Designing an Antibody Fv Against a Bacterial Acetyltransferase Domain

The target is the serine acetyltransferase domain protein from Leptospira interrogans.

Target sequence: MYFRKNIIIHPRSTIGYKAEIDDGVIVNIGTQIDHHCKIEKAVTIDPGVTLAGNVLIENFCTIHTRAVIINRIKIGSNSIIGAGTVIIRDVEPNSKVVGVPGKKLRRLFNKLMRSLI

Starting antibody, heavy then light chain, each numbered sequentially from its own first residue: VH: EVQLQESGPSLVKPSQTLSLTCSVTGDSITNDYWSWIRKFPGNKLEYMGYISTSGSAIYHPSLKSRISITRDTSKNQHYLQLSSVTTEDTATYYCANYRGRYWGEGTLVTVSA VL: DIVLTQSPATLSVTPGDSVSLSCRASQSILMNLHWYQQKSHESPRLLIKYASDRLSGIPSRFSGSGSGTDFTLSINSVETEDFGMYFCQQSNTNIRTFGGGTKLEIK

Predicted structure:
Amino acid sequence: MYFRKNIIIHPRSTIGYKAEIDDGVIVNIGTQIDHHCKIEKAVTIDPGVTLAGNVLIENFCTIHTRAVIINRIKIGSNSIIGAGTVIIRDVEPNSKVVGVPGKKLRRLFNKLMRSLI
Amino acid sequence: EVQLQESGPSLVKPSQTLSLTCSVTGDSITNDYWSWIRKFPGNKLEYMGYISTSGSAIYHPSLKSRISITRDTSKNQHYLQLSSVTTEDTATYYCANYRGRYWGEGTLVTVSA
Amino acid sequence: DIVLTQSPATLSVTPGDSVSLSCRASQSILMNLHWYQQKSHESPRLLIKYASDRLSGIPSRFSGSGSGTDFTLSINSVETEDFGMYFCQQSNTNIRTFGGGTKLEIK
């Protein structure tokens, strides 16, 4: 388990074996980060998120409340995962993803995502 | 500490398949993403592709028709195969982890008749 | 398809000089730019990640700056061990790309 400077981890969060958490990461209340996850710079993880093992979250992502990410998934940099989303495949950089299972949003998203962000 | 070492033939004939092995010590290869990068004469670096923690591979589009990256988790090794090589494939080949913290020493592969 | 253009191609300096190496991206890559050093007969070594974050063990004379399309690696008071190649590399896409490199050589 590795910690870097300027990391905030709120109560009831769990950090798994050999998880790596980089600078500027915020882990909000009740979030579970399983073994070998790698959380890159300035990622914000909202309350109640579950990351399975070997998840890589690239820099500047926002993972909203109660999202679930299955094992061995990569979330590409600067992506937004909407509240309650279930991610079952890799997410490309600069994506906005919502739903169960997670689906990438387009221009139409602006009206929908305002309540999820 | 994680250490990587490339191995394989240093001379390959045109039209043959270049095959390289990366041996990893210090962690299980199922716990990271592993890349192949090559450096051409003239100091140009090319990112060839990577293999994910799930065993899925992603390739540079220009190489997709002739590249394969695979692994053997029991040997803690991953492999590069590049088919139908030409002299333009002469390069030093490196394995590295996806985030670039750990690199092998590199191996020069010359493609020559 | 993100092209990184490094300049100058060669930089000749005397130890003690301060230098700046440029990397320009063909489109915005936010802060997804990393700097590597490669000395003769060695593997690339990661110096700076995410434009400005120096890795542990890298001397403080190395610093990075920039965002979007324009990035700079600065070396304050070059030392003899600093001569070699410097590459920028972007991670805004899954298949990364490298710049053409800047050779730092003794004058």
């Amino acid at each position: 388990m590795y910690f870097r400077k300027n990391i905030i981890i709120h109560p009831r969060s769990t950090i798994g074996y050999k998880a790596e958490i980089d600078d500027g990461v915020i882990v909000n209340i009740g979030t579970q980060i399983d073994h070998h996850c790698k959380i890159e710079k300035a990622v914000t993880i909202d309350p109640g998120v579950t990351l399975a093992g070997n998840v890589l979250i690239e820099n500047f992502c926002t993972i909203h409340t109660r999202a679930v990410i299955i094992n061995r998934i990569k979330i590409g940099s600067n992506s937004i995962i909407g509240a309650g989303t279930v991610i079952i495949r890799d997410v490309e950089p600069n994506s906005k993803v919502v739903g169960v299972p997670g689906k990438k949003l387009r221009r139409l998203f602006n009206k929908l995502m305002r309540s999820l962000i | 500490e994680v250490q990587l070492q490339e191995s394989g033939p240093s001379l390959v004939k045109p039209s043959q398949t270049l095959s390289l092995t990366c041996s990893v010590t210090g962690d299980s290869i199922t716990n990271d993403y592993w890349s192949w990068i090559r450096k051409f004469p003239g100091n140009k670096l090319e990112y060839m592709g990577y293999i994910s923690t799930s065993g899925s591979a992603i390739y540079h589009p220009s190489l997709k028709s002739r590249i394969s990256i695979t692994r053997d988790t029991s040997k803690n090794q991953h492999y590069l195969q590049l088919s139908s090589v030409t002299t333009e494939d002469t390069a030093t080949y490196y394995c590295a982890n996806y985030r670039g913290r750990y690199w092998g020493e590199g191996t020069l592969v010359t493609v020559s008749a | 398809d993100i092209v990184l253009t490094q300049s100058p191609a060669t930089l000749s300096v005397t130890p003690g000089d301060s230098v700046s190496l440029s990397c320009r991206a063909s489109q915005s890559i936010l802060m997804n730019l990393h700097w590597y050093q490669q000395k003769s007969h060695e593997s690339p070594r990661l110096l700076i990640k995410y434009a400005s974050d120096r890795l542990s063990g890298i001397p403080s004379r190395f610093s990075g700056s920039g965002s979007g399309t324009d990035f700079t690696l600065s070396i304050n008071s070059v030392e003899t061990e600093d001569f070699g190649m410097y590459f920028c590399q972007q991670s805004n896409t899954n298949i990364r790309t490298f710049g053409g490199g800047t050779k730092l050589e003794i004058k």

No antibody here was made or tested: the structures and the effects on binding are all computed.

The starting antibody is the first incumbent, the design each new one is compared with. Where heavy Y33D + heavy R99G is made, this binder's predicted affinity slips a long way, so the incumbent stays. Both residues sit in the heavy chain's binding loops, Y33 in CDR-H1 and R99 in CDR-H3. In the incumbent, Y33 packs on target L56 and K74, while R99 forms salt bridges with target E20 and E40 and lies against K38. The model gives no reliable placement for D33 or G99. A likely factor is charge: glycine cannot replace arginine's attraction to two acids.

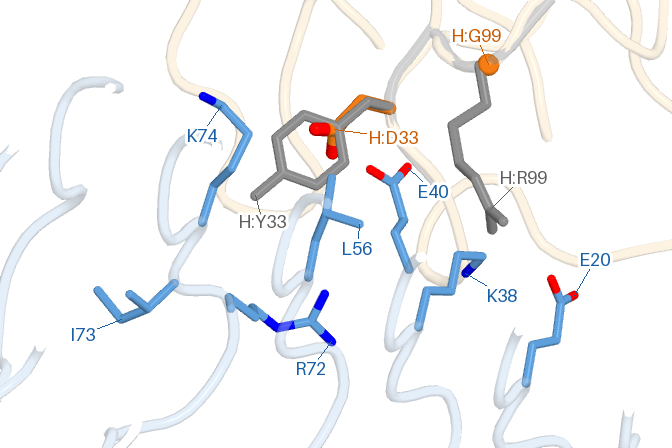
Heavy Y33D + heavy R99G laid onto the earlier pose, with old side chains gray, new ones orange and target residues, including E20, E40, L56 and K74, blue. These views use one predicted model apiece and draw its polar contacts as dashes; the text counts only contacts that most of the models share.

The next design pairs a CDR-H1 edit with one in CDR-L2. With heavy N31H + light D53Q, the hold of the binder on the target is predicted to loosen, and the incumbent stays. Heavy N31 hydrogen-bonds to target H36, packs on it, and makes a backbone hydrogen bond to K38. Light D53 has a salt bridge with target K41. The variant's pose is too uncertain to show what replaces these contacts, but glutamine is neutral and cannot keep the salt bridge, which may contribute.

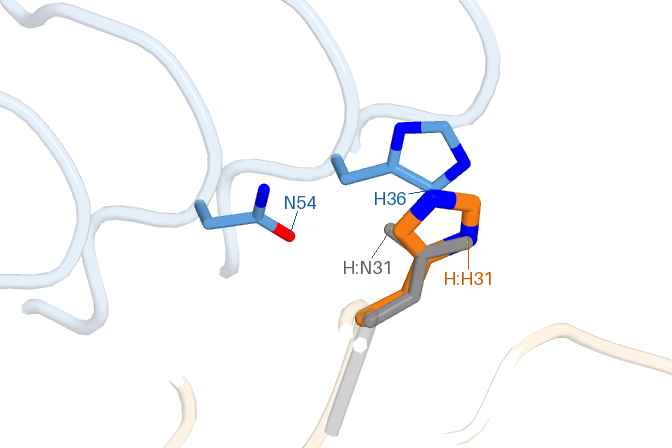
Heavy N31H near target H36 and N54.

Position 99 comes up again, now with a CDR-L1 partner. Variant heavy R99H + light L30Q, scored against the target: a large predicted loss in affinity. The incumbent stays. Arginine's salt bridges to target E20 and E40 are again at stake, and light L30 packs on target N78. Neither new side chain can be placed with confidence. Histidine carries a positive charge less dependably than arginine, a plausible weakness opposite two acids, though L30Q could share the blame.

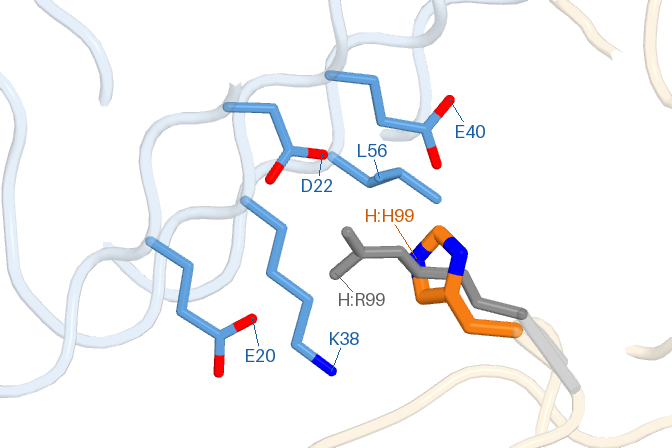
Heavy R99H near target E20, D22, K38, E40 and L56.

Where heavy N31Q + light N92S is made, this binder's affinity is predicted to slip badly, and the incumbent stays. Heavy N31 is the CDR-H1 residue bonded to target H36; light N92, in CDR-L3, is only at the edge of contact with target S77, P93 and N94. The new pose is unreliable. Glutamine keeps asparagine's amide but is longer, so size may matter at position 31; the pairing leaves that unproven.

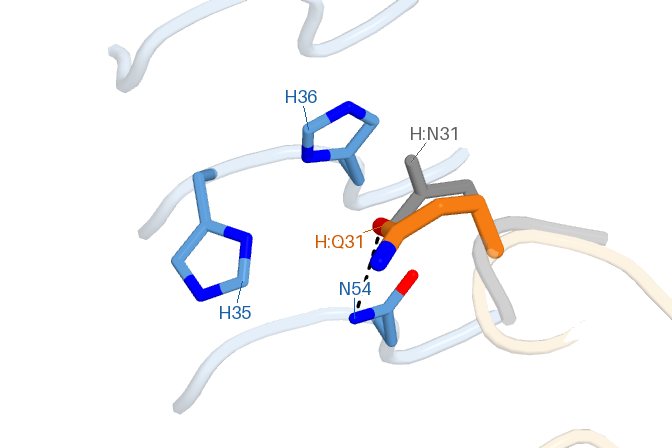
Heavy N31Q near target H35, H36 and N54.

With heavy Y33F + heavy T53S, the hold of the binder on the target is predicted to tighten. Both edits are carried forward in a new incumbent. In CDR-H1, F33 still packs on target K74 but loses Y33's contact with L56. In CDR-H2, S53 keeps both the backbone hydrogen bond to target R72 and the packing on it. Elsewhere, light Y50 no longer packs on target K41. Nothing in these contacts accounts for the gain, and the two edits cannot be separated.

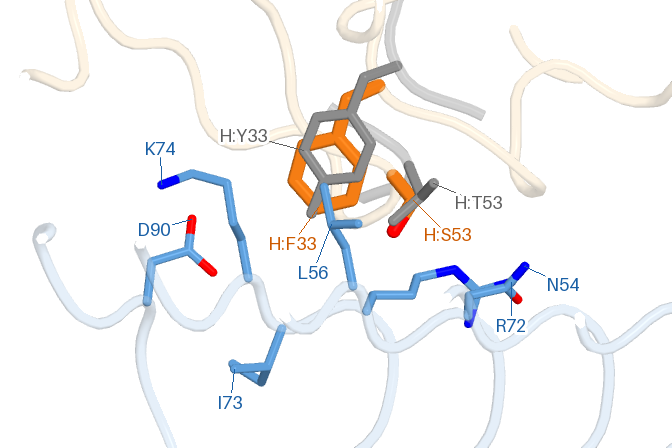
Heavy Y33F + heavy T53S near target L56, R72 and K74.

Two CDR-L2 residues change next. Variant light Y50V + light D53T, scored against the target: a predicted gain in affinity. Both edits join the incumbent. Y50 hydrogen-bonds to target E40 and packs on E40 and N59; V50 gives up E40 and packs instead on K41, N59 and F60. D53's salt bridge with target K41 becomes a hydrogen bond from T53 to the same lysine. Valine's greasy side chain may suit the aromatic F60, though how much each edit contributes is unknown.

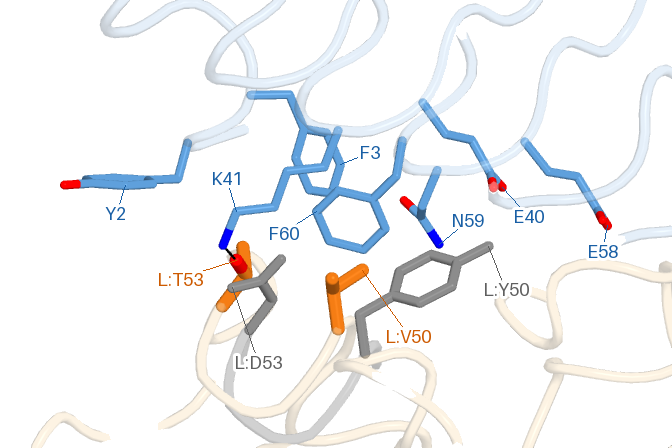
Light Y50V + light D53T near target E40, K41, N59 and F60.

Where heavy S52Y + heavy S53W is made, this binder's predicted affinity slips, so the incumbent stays. Both positions are in CDR-H2. S52 only grazes target D90, and Y52 packs on it; S53 packs on R72, and W53 spreads over N54, V55, R72 and I73. Heavy Y98 also gains hydrogen bonds to target E58 and K74, while heavy Y50 and S54 lose their packing on K74 and R72. The extra contacts do not explain a loss; two bulky aromatics may simply fit poorly here.

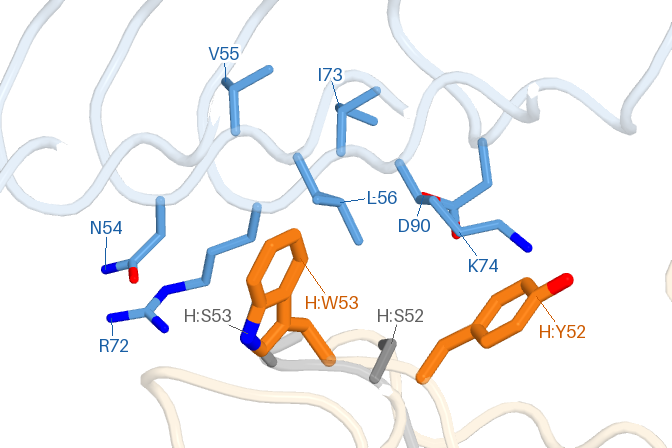
Heavy S52Y + heavy S53W near target N54, V55, R72, I73 and D90.

With heavy S54T + heavy R99N, the hold of the binder on the target is predicted to loosen greatly, and the incumbent stays. Heavy S54, in CDR-H2, packs on target R72. Heavy R99 now has salt bridges with three target acids, E20, D22 and E40. The variant has no dependable pose. Asparagine is neutral, so those salt bridges cannot survive, which probably matters more than adding a methyl group at 54, although this design does not isolate either edit.

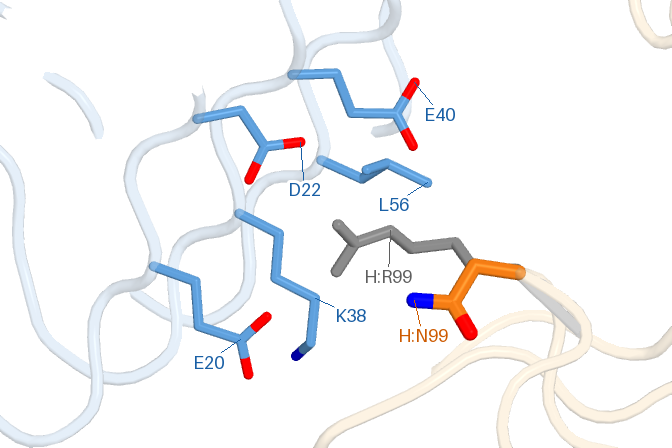
Heavy R99N laid onto the earlier pose, near target E20, D22, K38 and E40.

Variant heavy N31S + light N32R, scored against the target: a large predicted loss in affinity. The incumbent stays. Heavy N31 hydrogen-bonds to target H36 and N54 at this stage, and light N32, in CDR-L1, to target N59 and S77. No trustworthy pose shows where S31 and R32 settle. Serine is shorter than asparagine and arginine far larger, so both sites may lose their fit.

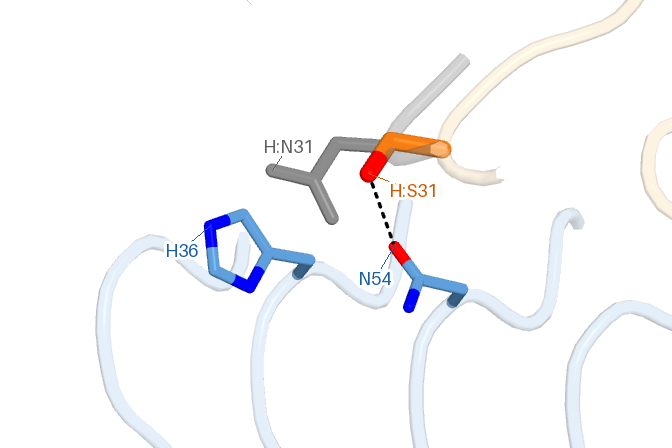
Heavy N31S near target H36 and N54.

Where heavy T30R + light S91T is made, this binder's affinity is predicted to be preserved, more or less, so the incumbent stays. Heavy R30, in CDR-H1, keeps the backbone hydrogen bond to target R72 and adds packing on it, but brings two positive charges close together. Light 91, in CDR-L3, stays at the fringe of target S77 with either residue, and heavy Y50 loses its packing on K74. The added packing and the charge repulsion may roughly cancel.

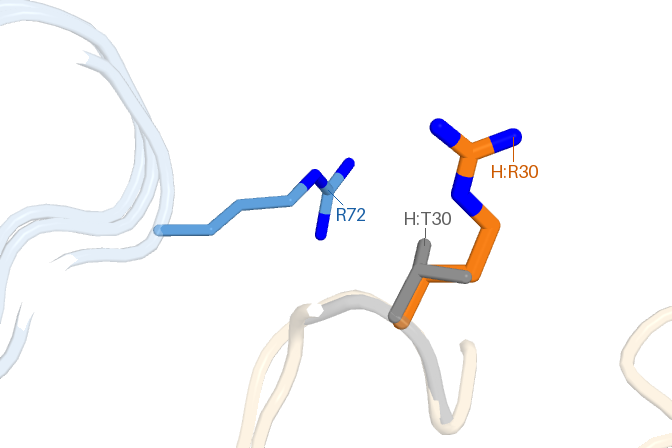
Heavy T30R near target R72.

With heavy S54Q + light N94I, the hold of the binder on the target is predicted to loosen, and the incumbent stays. Heavy Q54 still packs on target R72 and its side chain adds a hydrogen bond to the backbone of N71. In CDR-L3, light N94 gives up its hydrogen bond to target K74, and I94 packs on E92 instead. Light N92 gains a backbone hydrogen bond to target N94. Isoleucine's side chain cannot hydrogen-bond, so the lost link to K74 may outweigh the gains.

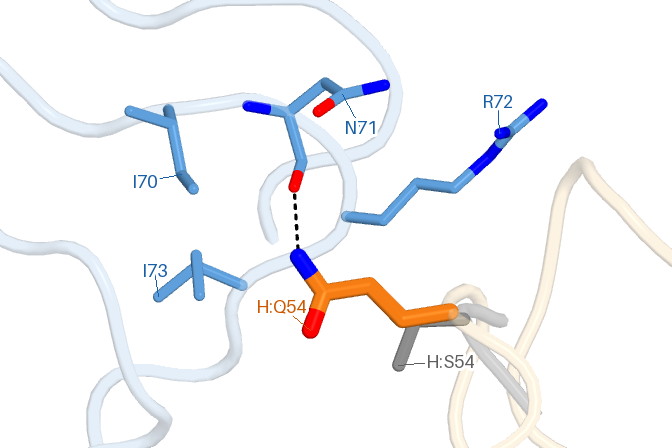
Heavy S54Q near target I70, N71, R72 and I73.

Variant heavy D32K + heavy S53G, scored against the target: a large predicted loss in affinity. The incumbent stays. Heavy D32, in CDR-H1, lies at the margin of target K38, and heavy S53 packs on R72. The modelled pose is too doubtful to read new contacts from. Turning an acid into a lysine near K38 puts like charges together, a reasonable suspect, while glycine has no side chain to lay against R72.

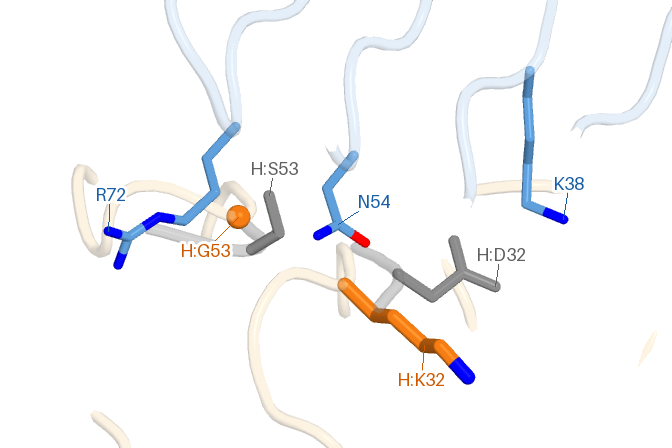
Heavy D32K + heavy S53G near target K38, N54 and R72.

The next design restores light tyrosine 50 while changing heavy 53. Where heavy S53V + light V50Y is made, this binder's predicted affinity slips, and the incumbent stays. V53 packs on target N54 and R72, but heavy T30 loses its backbone hydrogen bond to R72. Y50 recovers the hydrogen bond to target E40 and packs on E40, K41 and N59, yet leaves F60. Heavy F33 gains packing on L56, while heavy R99 comes close to the like-charged K38. Losing valine's apolar contact with F60 may hurt, but heavy S53V clouds the comparison.

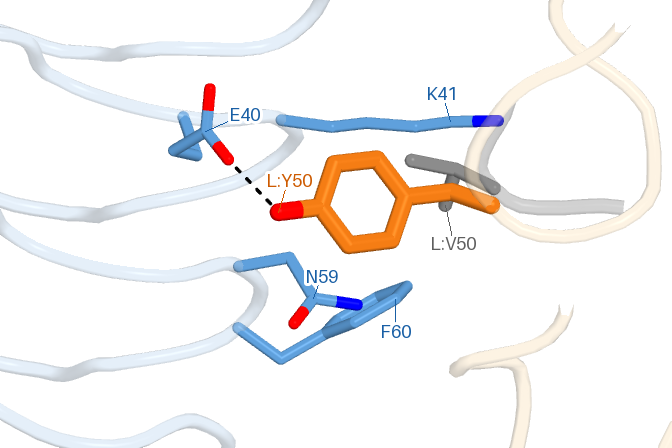
Light V50Y near target E40, K41, N59 and F60.

With light L30N + light N32D, the hold of the binder on the target is predicted to tighten, and both edits enter the incumbent. In CDR-L1, N30 keeps L30's packing on target N78 and adds a hydrogen bond to N94. D32 keeps the hydrogen bonds to target N59 and S77 and adds one to N78. Light N92 also gains hydrogen bonds to target N94, while heavy N31 loses its bond to N54. Polar side chains plausibly suit this polar patch; the credit stays shared.

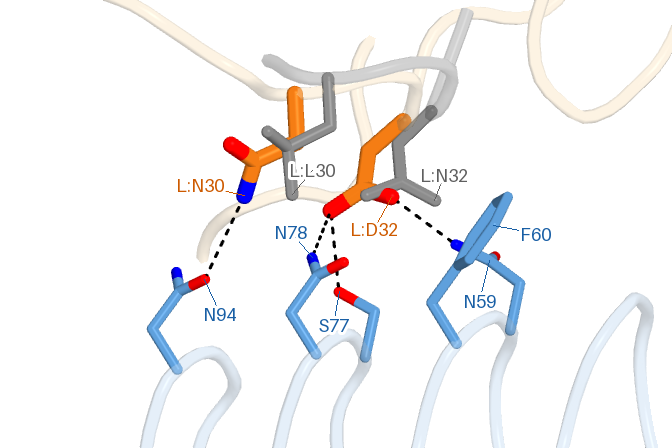
Light L30N + light N32D near target N59, S77, N78 and N94.

Variant heavy Y98A + light S91N, scored against the target: a large predicted loss in affinity. The incumbent stays. Heavy Y98, in CDR-H3, packs on target L56 and K74; light S91 only skirts E58, S77 and P93. The replacement pose cannot be trusted. Alanine is much too small to replace tyrosine's broad aromatic surface, the likelier cause, though S91N is not excluded.

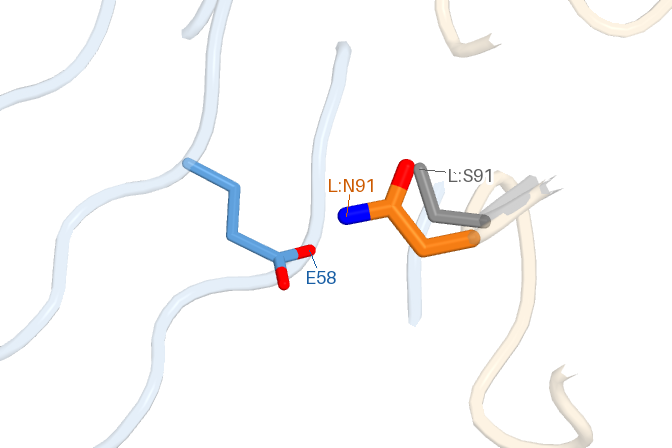
Light S91N laid onto the earlier pose, near target E58.

Where light D32S + light S91N is made, this binder's predicted affinity slips, and the incumbent stays. S32 keeps only the hydrogen bond to target S77, losing those to N59 and N78. N91 gains one to target E58, but light R96 loses its salt bridge with that same acid. Heavy Y98 also bonds to E58, and light N94 packs on E92. Exchanging a salt bridge for neutral hydrogen bonds may be a poor trade, alongside the contacts lost at 32.

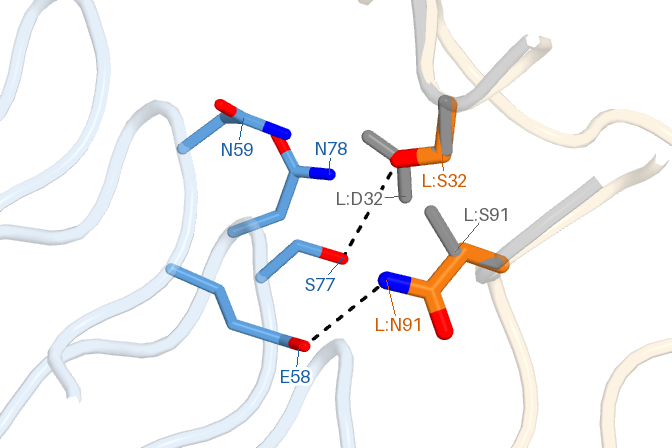
Light D32S + light S91N near target E58, N59, S77 and N78.

The overall best is therefore the incumbent carrying heavy Y33F + heavy T53S + light Y50V + light D53T + light L30N + light N32D, with a predicted affinity far better than the starting antibody's.

Final antibody: VH: EVQLQESGPSLVKPSQTLSLTCSVTGDSITNDFWSWIRKFPGNKLEYMGYISSSGSAIYHPSLKSRISITRDTSKNQHYLQLSSVTTEDTATYYCANYRGRYWGEGTLVTVSA VL: DIVLTQSPATLSVTPGDSVSLSCRASQSINMDLHWYQQKSHESPRLLIKVASTRLSGIPSRFSGSGSGTDFTLSINSVETEDFGMYFCQQSNTNIRTFGGGTKLEIK

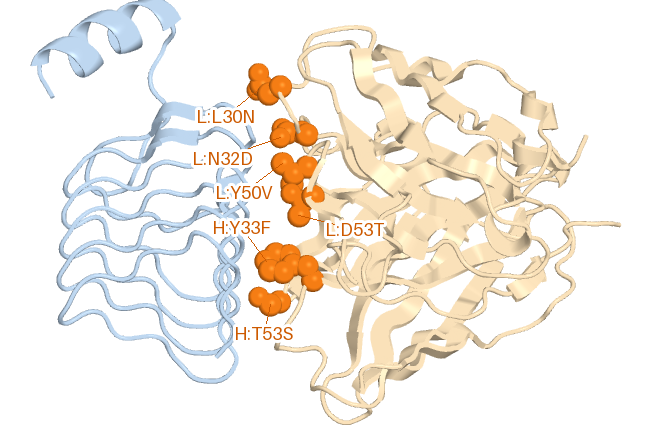
The whole final complex, with the target pale blue, the binder pale orange and the side chains that differ from the start shown as orange spheres.

What the predictions favor is a binder that meets this target's charges and keeps its contacts snug. Heavy 99 should stay arginine, facing target E20, D22 and E40: glycine, histidine and asparagine all came with large losses, though never alone. Heavy 31 favors asparagine beside H36, since histidine, glutamine and serine all fared worse in pairs. At heavy 98, keep a large aromatic against L56 and K74; at heavy 33, phenylalanine is favored over aspartate. Near R72, heavy 53 favors small, polar serine over glycine, valine or tryptophan, and heavy 54 is best left as serine.

On the light chain, position 50 favors valine near F60, and 53 favors threonine, which can hydrogen-bond to K41. Positions 30 and 32 favor asparagine and aspartate beside N59, S77, N78 and N94, while arginine at 32 is best avoided. Keep R96 for its salt bridge with E58, and be wary of asparagine at 91. Avoid new positive charge near K38, and expect little from adding it near R72. Because every edit was made in a pair, each of these lessons is a lean, not a proof.